# Reading a nanobody interface with a DUF3239 protein

The starting design is a 118-residue nanobody (VHH) modelled against a DUF3239 domain-containing protein from Corynebacterium. Every structure and binding change described here is a computed prediction, not a measurement.

Target: MGKTQQLYDSHPLAPAVITENTGTTVTLTALVNTNVDPALPPRWGVTSLVVKPIPNTGDKIGTRVPVTAVGAQRSTHDKNHWQTITPMPIAWATPDEDVIATARKSVPQEQWHVLDKARKKDAVIQDSKNSLVLI

Starting design: QVQLVETGGGLVQPGGSLKLSCAASGSISSMIVVGWYRQAPGKQRELVATMTRKGNTNSEDSVKGRFTISRDNAKNTVYLQMNSLKPEDTAVYYCNADESEYGLEDYWGQGTQVTVSS

Modelled complex:
């Protein structure tokens, strides 16, 4: 049984990057699929979480952080879409650098590129702290 | 700055074997993870296999049991042994190495073509 695959069976793997660093907190900005049904073509959104420095993870802006995208609340207007999604770093669940590095490589490369383009606009980073920002 | 160069691609019949090599201009023993990706015409680049610095390997389901990633740190070379090749394995194969334990930068080779055809 693959350790990385089992972790992702219940919550989708997603790309995140550190987009801000205050010295005591970092901002984790993630690309997430807002469709509740993962079989549909993805409907991309961005969400950001301000957290303490993540264990076993660098803190430089641009650091790629693999996360699980945990849907928390469906949209009250359209139940086919998540209203909130929490990006939870793989590193919160394990100190194993092999699991973390494998997860980072398992995120499709296209998703890293989509996130990199979206995060170039500071408004996307700031707005995504309060709600999902559709892109 | 590390350069990666893939070799070993070519034309092979279904059921055949190829061994790809990826020579690095720097030390691969310091790479957190090395791996192989492939891109077939009209498709997105997909992960094929990875090997971490500790030697743990992972392969995608479609190649599991047929492809084996390995490396020789003394030669700064990563390998992909491909057995029981199918036409669906036809693609450009890319070597990838991630030097930063924080995921800031990785390195890509230019790719080598593998064609599986009668």
């Amino acid at each position: 049984m693959g350790k990385t695959q089992q972790l992702y069976d219940s919550h989708p793997l997603a790309p995140a990057v550190i987009t801000e660093n205050t010295g005591t907190t970092v901002t984790l900005t993630a690309l997430v699929n807002t469709n509740v049904d993962p079989a549909l073509p993805p409907r991309w959104g961005v969400t950001s979480l301000v957290v303490k420095p993540i264990p076993n993870t660098g803190d430089k802006i641009g650091t790629r952080v693999p996360v699980t995208a945990v849907g928390a609340q469906r949209s009250t207007h359209d139940k086919n879409h998540w209203q909130t999604i929490t990006p939870m770093p793989i590193a919160w669940a394990t100190p194993d650098e092999d699991v973390i590095a494998t997860a980072r490589k398992s995120v499709p490369q296209e998703q890293w590129h989509v996130l990199d383009k979206a995060r170039k606009k500071d408004a996307v980073i700031q707005d995504s702290k309060n709600s999902l920002v559709l892109i | 700055q590390v350069q990666l160069v893939e070799t070993g691609g070519g034309l092979v019949q279904p059921g055949g074997s190829l061994k790809l090599s990826c020579a690095a201009s720097g030390s691969i023993s310091s790479m957190i993870v090395v791996g192989w990706y492939r891109q077939a015409p009209g498709k997105q680049r997909e992960l094929v296999a990875t090997m971490t610095r500790k030697g743990n390997t992972n392969s995608e389901d479609s190649v599991k049991g047929r492809f084996t990633i390995s490396r020789d740190n003394a030669k700064n070379t990563v390998y992909l042994q491909m057995n029981s090749l199918k036409p669906e394995d036809t693609a450009v194969y890319y070597c990838n190495a991630d030097e930063s334990e924080y995921g800031l930068e990785d390195y890509w080779g230019q790719g080598t073509q593998v064609t599986v055809s009668s």

Numbering runs sequentially along each chain, with no antibody scheme. The nanobody sits against a target helix that presents acidic Glu97 and Asp98, then Ala101, then basic Arg104 and Lys105. CDR2 meets the acidic end, CDR1 covers the middle, and CDR3 meets the basic end, while framework residues reach the target's Lys105, Gln109 and Glu110. Both chains have an Asp98, so watch which is meant.

Each design mutates the parent sequence, the best binder so far, and is compared with it.

## Design 1

Lysine in place of Arg53 and tryptophan in place of Asp98 are predicted to be severely damaging. In the parent, CDR2's Arg53 forms a salt bridge with target Glu97, and CDR3's Asp98 bridges target Arg104 and Lys105. Lysine keeps its position's charge, but tryptophan does not. The model cannot place the variant reliably, so its new contacts are unknown.

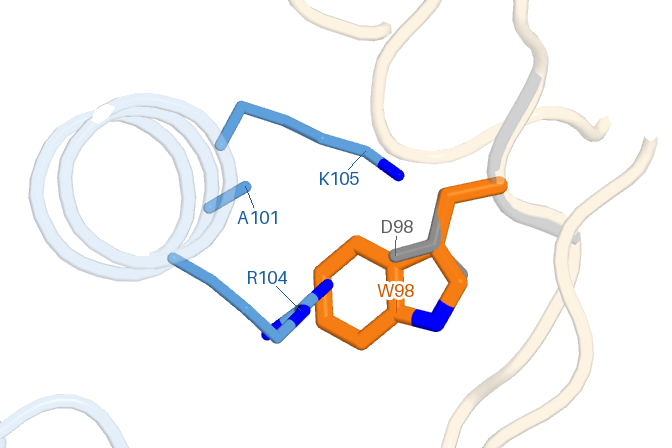
Tryptophan in place of binder Asp98, overlaid on the parent's pose near target Arg104 and Lys105, with the old side chain gray, the new one orange and target residues blue. These views use one predicted model apiece and draw its polar contacts as dashes; some don't hold up in repeat predictions, and the text doesn't count them.

## Design 2

With glutamate in place of Thr52 and histidine in place of Lys54, predicted affinity is far lower. These CDR2 residues both lie against target Asp98, with Thr52 hydrogen bonding to it. No dependable pose emerges, but adding negative charge and removing positive charge probably suits this acidic patch poorly.

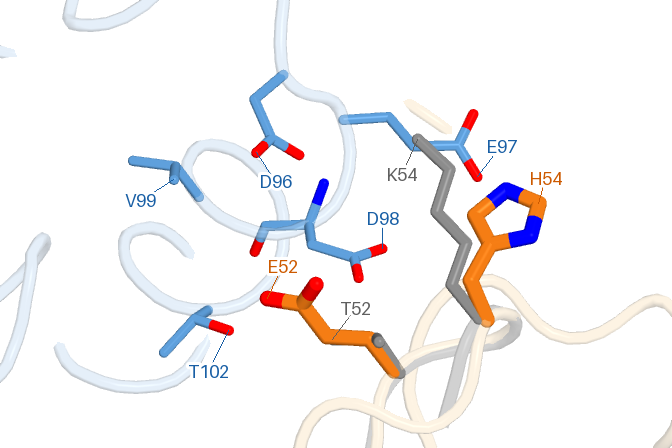
Binder Glu52 and His54, overlaid on the parent's pose near target Asp96, Glu97 and Asp98.

## Design 3

Serine in place of Thr50, together with tyrosine in place of Asp98, is predicted to be strongly deleterious. Both original residues touch target Lys105. Serine lacks threonine's methyl group, and tyrosine cannot form salt bridges. Either loss could matter, and the variant's position is unresolved.

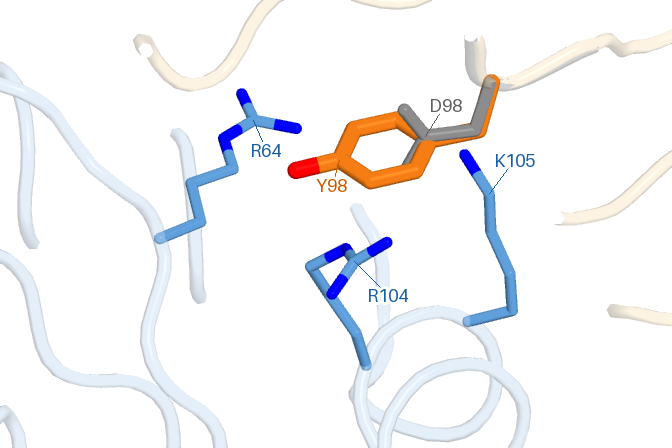
Tyrosine in place of binder Asp98, overlaid on the parent's pose near target Arg64, Arg104 and Lys105.

## Design 4

Given arginine in place of Gly103 and asparagine in place of Asp106, the modelled interface deteriorates sharply. In the parent's CDR3, Gly103 grazes target Arg64 and Asp106 pairs with target Lys105. The new pose is uncertain, but making the loop more positive beside these basic residues may be unfavorable.

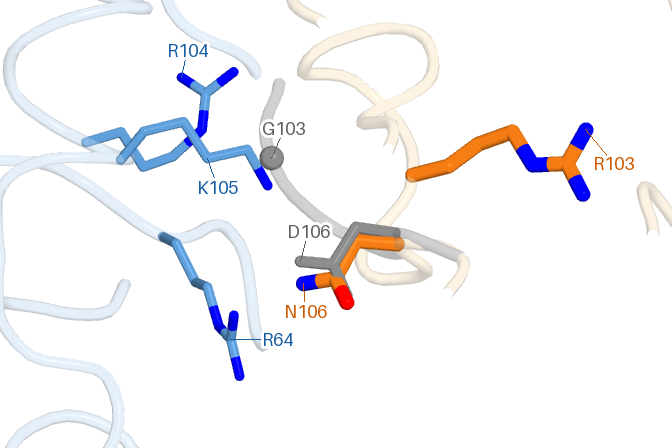
Binder Arg103 and Asn106, overlaid on the parent's pose near target Arg64, Arg104 and Lys105.

## Design 5

Leucine in place of Asp98 and tyrosine in place of Leu104 give much lower predicted affinity. Binder Leu104 normally rests on target Lys60, Gly62 and Thr63. Tyrosine may crowd that spot, while leucine at 98 leaves the basic pair without that carboxylate. There is no trustworthy pose to check either idea.

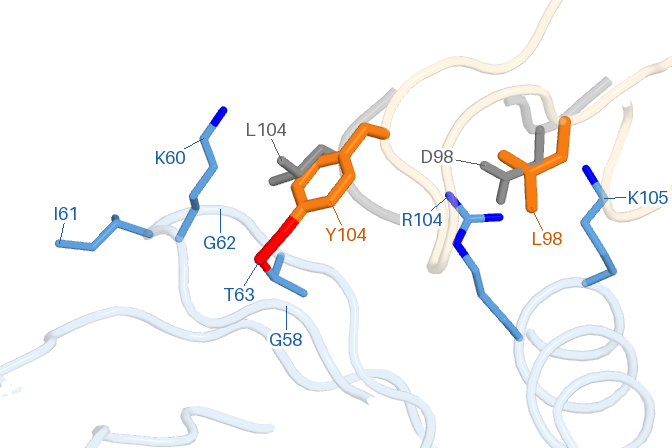
Binder Leu98 and Tyr104 with target Lys60, Thr63, Arg104 and Lys105.

## Design 6

Aspartate in place of Val33 and glutamine in place of Asp98 are predicted to be highly damaging, and the binder finds no convincing placement. CDR1's Val33 covers target Ala101 and Lys105, so aspartate may bury a charge. Glutamine is polar but cannot replace a salt bridge. Every replacement of binder Asp98 so far removes its charge, although always alongside another mutation.

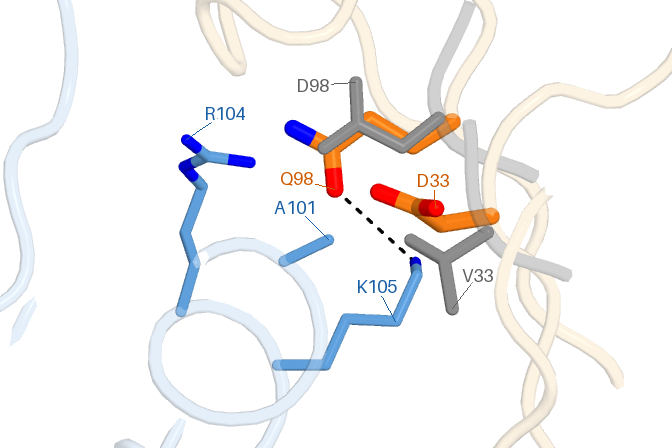
Binder Asp33 and Gln98 with target Ala101, Arg104 and Lys105.

## Design 7

With arginine in place of Lys54 and tryptophan in place of Tyr102, the modelled interface improves. Lys54 only leans on target Glu97 and Asp98, whereas arginine's broad guanidinium group forms salt bridges with target Asp96 and Asp98. CDR3 position 102 makes only glancing contact before and after, so arginine is the likelier contributor, though it is not tested alone. Both mutations enter the parent sequence.

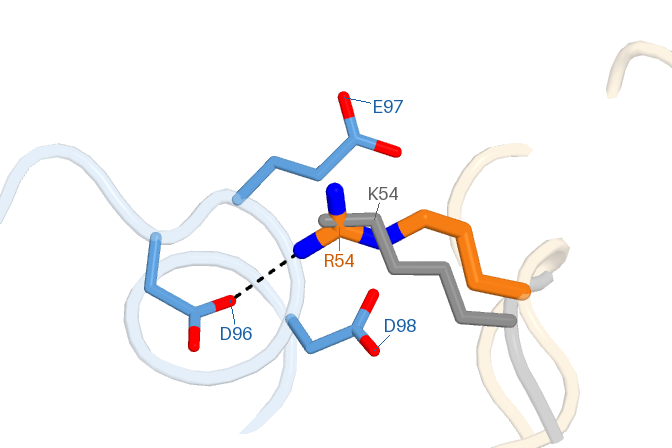
Arginine in place of binder Lys54, with target Asp96, Glu97 and Asp98.

## Design 8

Valine in place of Ile32 and proline in place of Glu101 are predicted to be deleterious. In CDR1, the shorter valine keeps target Glu97 but loses Ala101. In CDR3, Glu101 has no stable contact, while proline meets target Glu97, Ile100 and Ala101 and makes a backbone hydrogen bond to Arg104. Binder Trp102 also gains contacts, but framework Tyr37 loses hydrogen bonds to target Lys105 and Gln109. The contacts alone do not explain the net loss.

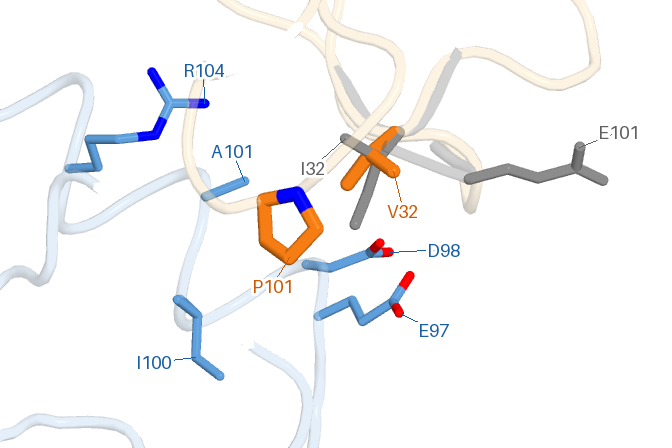
Binder Val32 and Pro101 near target Glu97, Ile100, Ala101 and Arg104, with the parent overlaid on the new pose.

## Design 9

Predicted affinity falls steeply with lysine in place of Arg53 and alanine in place of Leu104. Lysine may pair less well with target Glu97, and alanine may be too short to reach target Lys60 and Gly62 as leucine does. With no reliable pose, both remain conjectures.

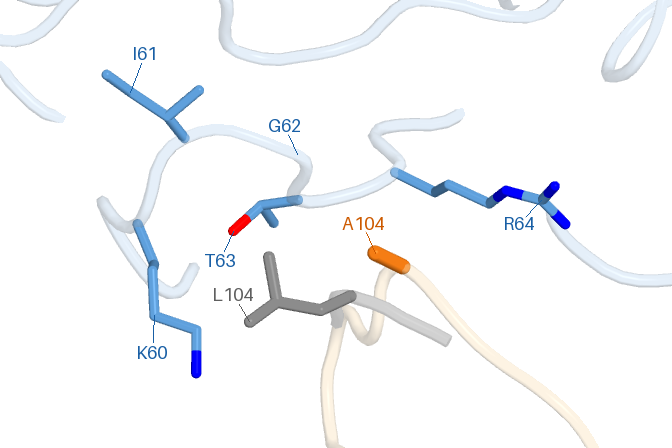
Alanine in place of binder Leu104, with target Lys60 through Arg64.

## Design 10

Isoleucine in place of Val33 and glycine in place of Ser100 are predicted to be advantageous. Isoleucine touches the same target residues, Ala101 and Lys105, and its extra carbon may fill the space better. CDR3 position 100 has no lasting contact either way, though glycine could let the loop bend more freely. The contacts leave the cause open, and both mutations are carried forward.

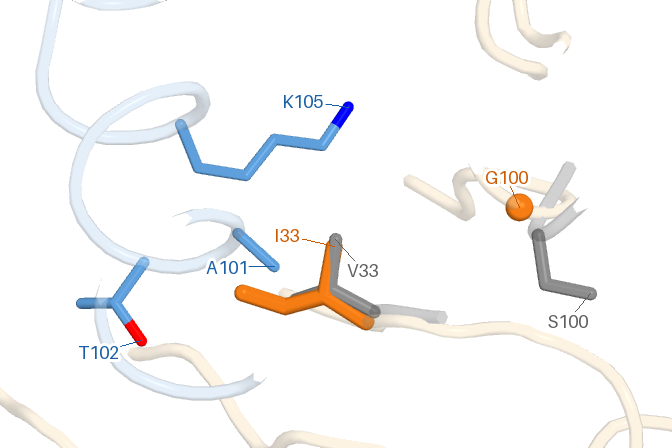
Binder Ile33 and Gly100 with target Ala101, Thr102 and Lys105.

## Design 11

Asparagine in place of Thr52 and leucine in place of Glu101 make the modelled interface deteriorate badly, leaving no credible pose. Thr52 hydrogen bonds to target Asp98, whereas Glu101 only brushes target Gly58. Asparagine can also donate a hydrogen bond, but its different shape may not fit.

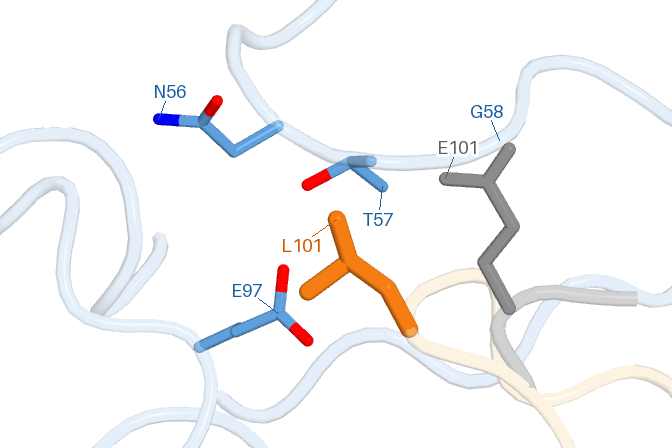
Leucine in place of binder Glu101, with target Asn56, Thr57, Gly58 and Glu97.

## Design 12

With leucine in place of Ile32 and glutamine in place of Asn58, predicted affinity is lower. Leucine sits against target Glu97 and Ala101, where this parent's isoleucine only skims Ala101. In CDR2, however, the longer glutamine loosens Asn58's contact with target Thr102, which may offset that gain.

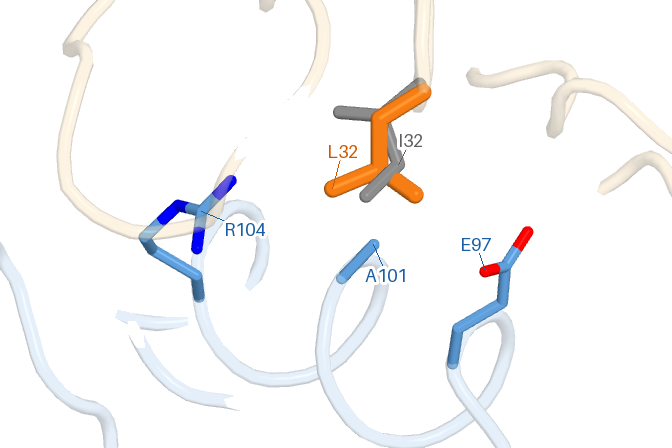
Leucine in place of binder Ile32, with target Glu97, Ala101 and Arg104.

## Design 13

Proline in place of Glu101 and tyrosine in place of Trp102 are predicted to be beneficial. The pose shifts, and proline meets target Glu97 and Ile100, with a backbone hydrogen bond to Arg104. Where tryptophan has no consistent contact, the restored tyrosine nestles against target Asn56, Thr57, Thr63, Val65, Pro66 and Ile100. Binder Tyr37 lets go of target Gln109, and its hydrogen bond to Lys105 moves off the backbone.

Proline may shape CDR3 so that the neighboring ring reaches this partly nonpolar patch. Design 8 shows similar ring contacts yet fares worse, so proline's value appears to depend on its context. Both mutations join the parent sequence.

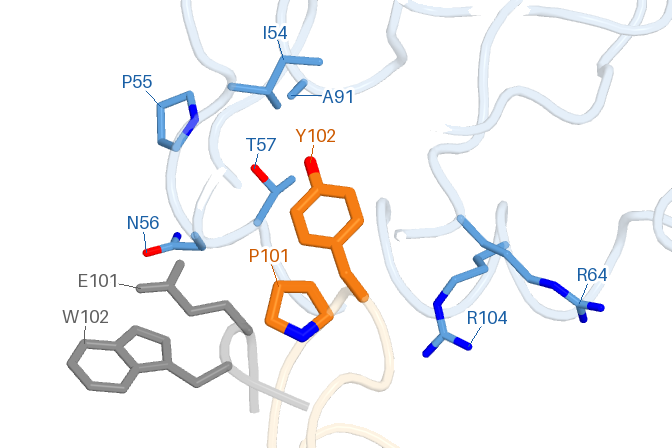
Binder Pro101 and Tyr102 near target Asn56, Thr57, Arg64 and Arg104, with the parent overlaid on the new pose.

## Design 14

Tyrosine in place of Arg54 and serine in place of Leu104 are predicted to be very damaging. Tyrosine still touches target Asp98 but gives up arginine's salt bridges, and the small serine loses leucine's hold on target Thr57 and Thr63. Binder Tyr37 and Leu47 also lose contacts with target Lys105, suggesting wider loosening.

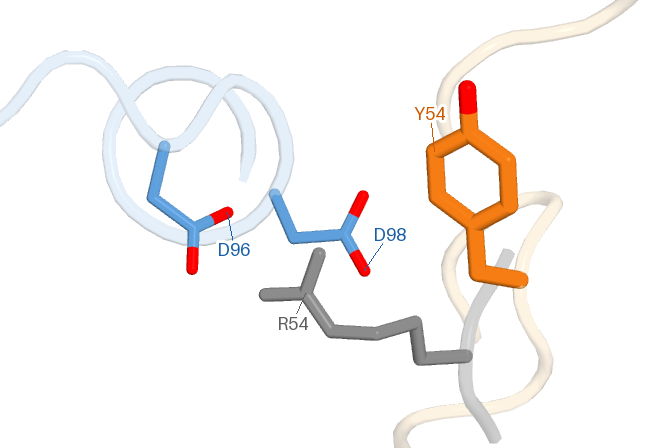
Tyrosine in place of binder Arg54, with target Asp96 and Asp98.

## Design 15

The modelled interface deteriorates greatly with leucine in place of Ile33 and proline in place of Leu104. Leucine retains target Ala101 and Lys105, but proline loses Thr57 and Thr63, making it the more visible suspect. Binder Tyr37 and Leu47 again lose contacts with target Lys105, and a regained salt bridge from binder Asp106 to that lysine does not rescue the design.

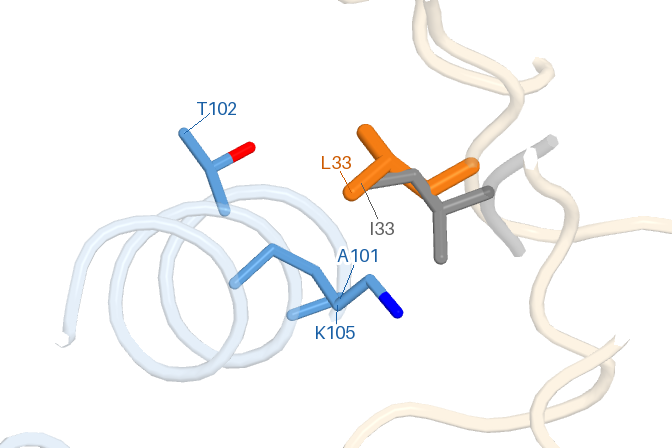
Leucine in place of binder Ile33, with target Ala101, Thr102 and Lys105.

## Design 16

Tyrosine in place of Ile32 and proline in place of Arg54 yield far lower predicted affinity and no well-defined pose. Ile32 now lies against target Glu97 and Asp98, where a ring may be too bulky. Proline has neither arginine's charge nor a backbone NH, so it probably forfeits the bonds to target Asp96 and Asp98.

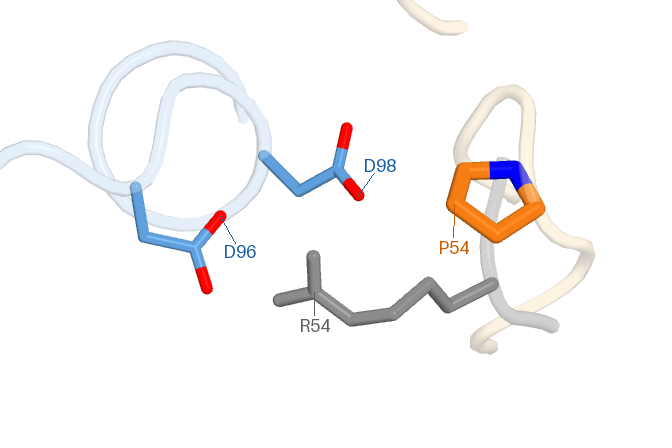
Proline in place of binder Arg54, with target Asp96 and Asp98.

## The best design

Design 13 is the best overall, with a confidently modelled interface and much higher predicted affinity than the start. Its new residues are Ile33, Arg54, Gly100 and Pro101.

Final sequence: QVQLVETGGGLVQPGGSLKLSCAASGSISSMIIVGWYRQAPGKQRELVATMTRRGNTNSEDSVKGRFTISRDNAKNTVYLQMNSLKPEDTAVYYCNADEGPYGLEDYWGQGTQVTVSS

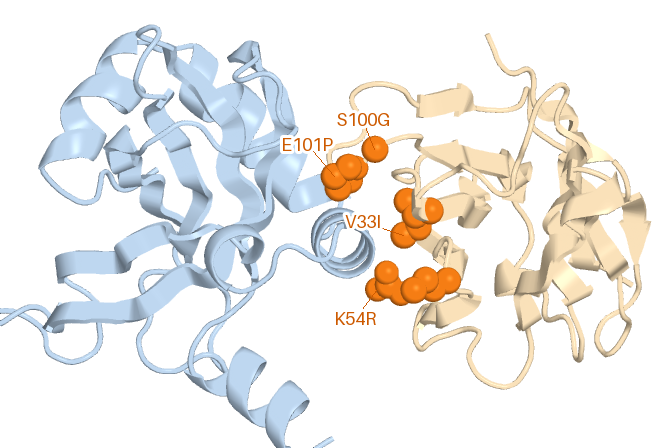
The final complex, with the target pale blue, the binder pale orange and side chains that differ from the start as orange spheres.

## What this target wants

Because the mutations come in pairs, individual preferences are inferences. The predictions favor matching the charges along the target helix. Binder Arg53 and Arg54 pair with target Asp96, Glu97 and Asp98, supported by Thr52's hydroxyl. Binder Asp98 pairs with target Arg104 and Lys105, and that lysine is further surrounded by binder Tyr37, Leu47, Thr50 and Asn96.

Between the charges, the predictions favor isoleucine at binder positions 32 and 33. In CDR3 they favor Pro101 with Tyr102, whose ring reaches the target's neighboring loop and strand, and leucine at 104 against target Thr57 and Thr63.

They argue against neutralizing binder Asp98, making CDR2 more acidic, adding positive charge near target Arg64, and replacing the binder's Thr52, arginine pair or Leu104.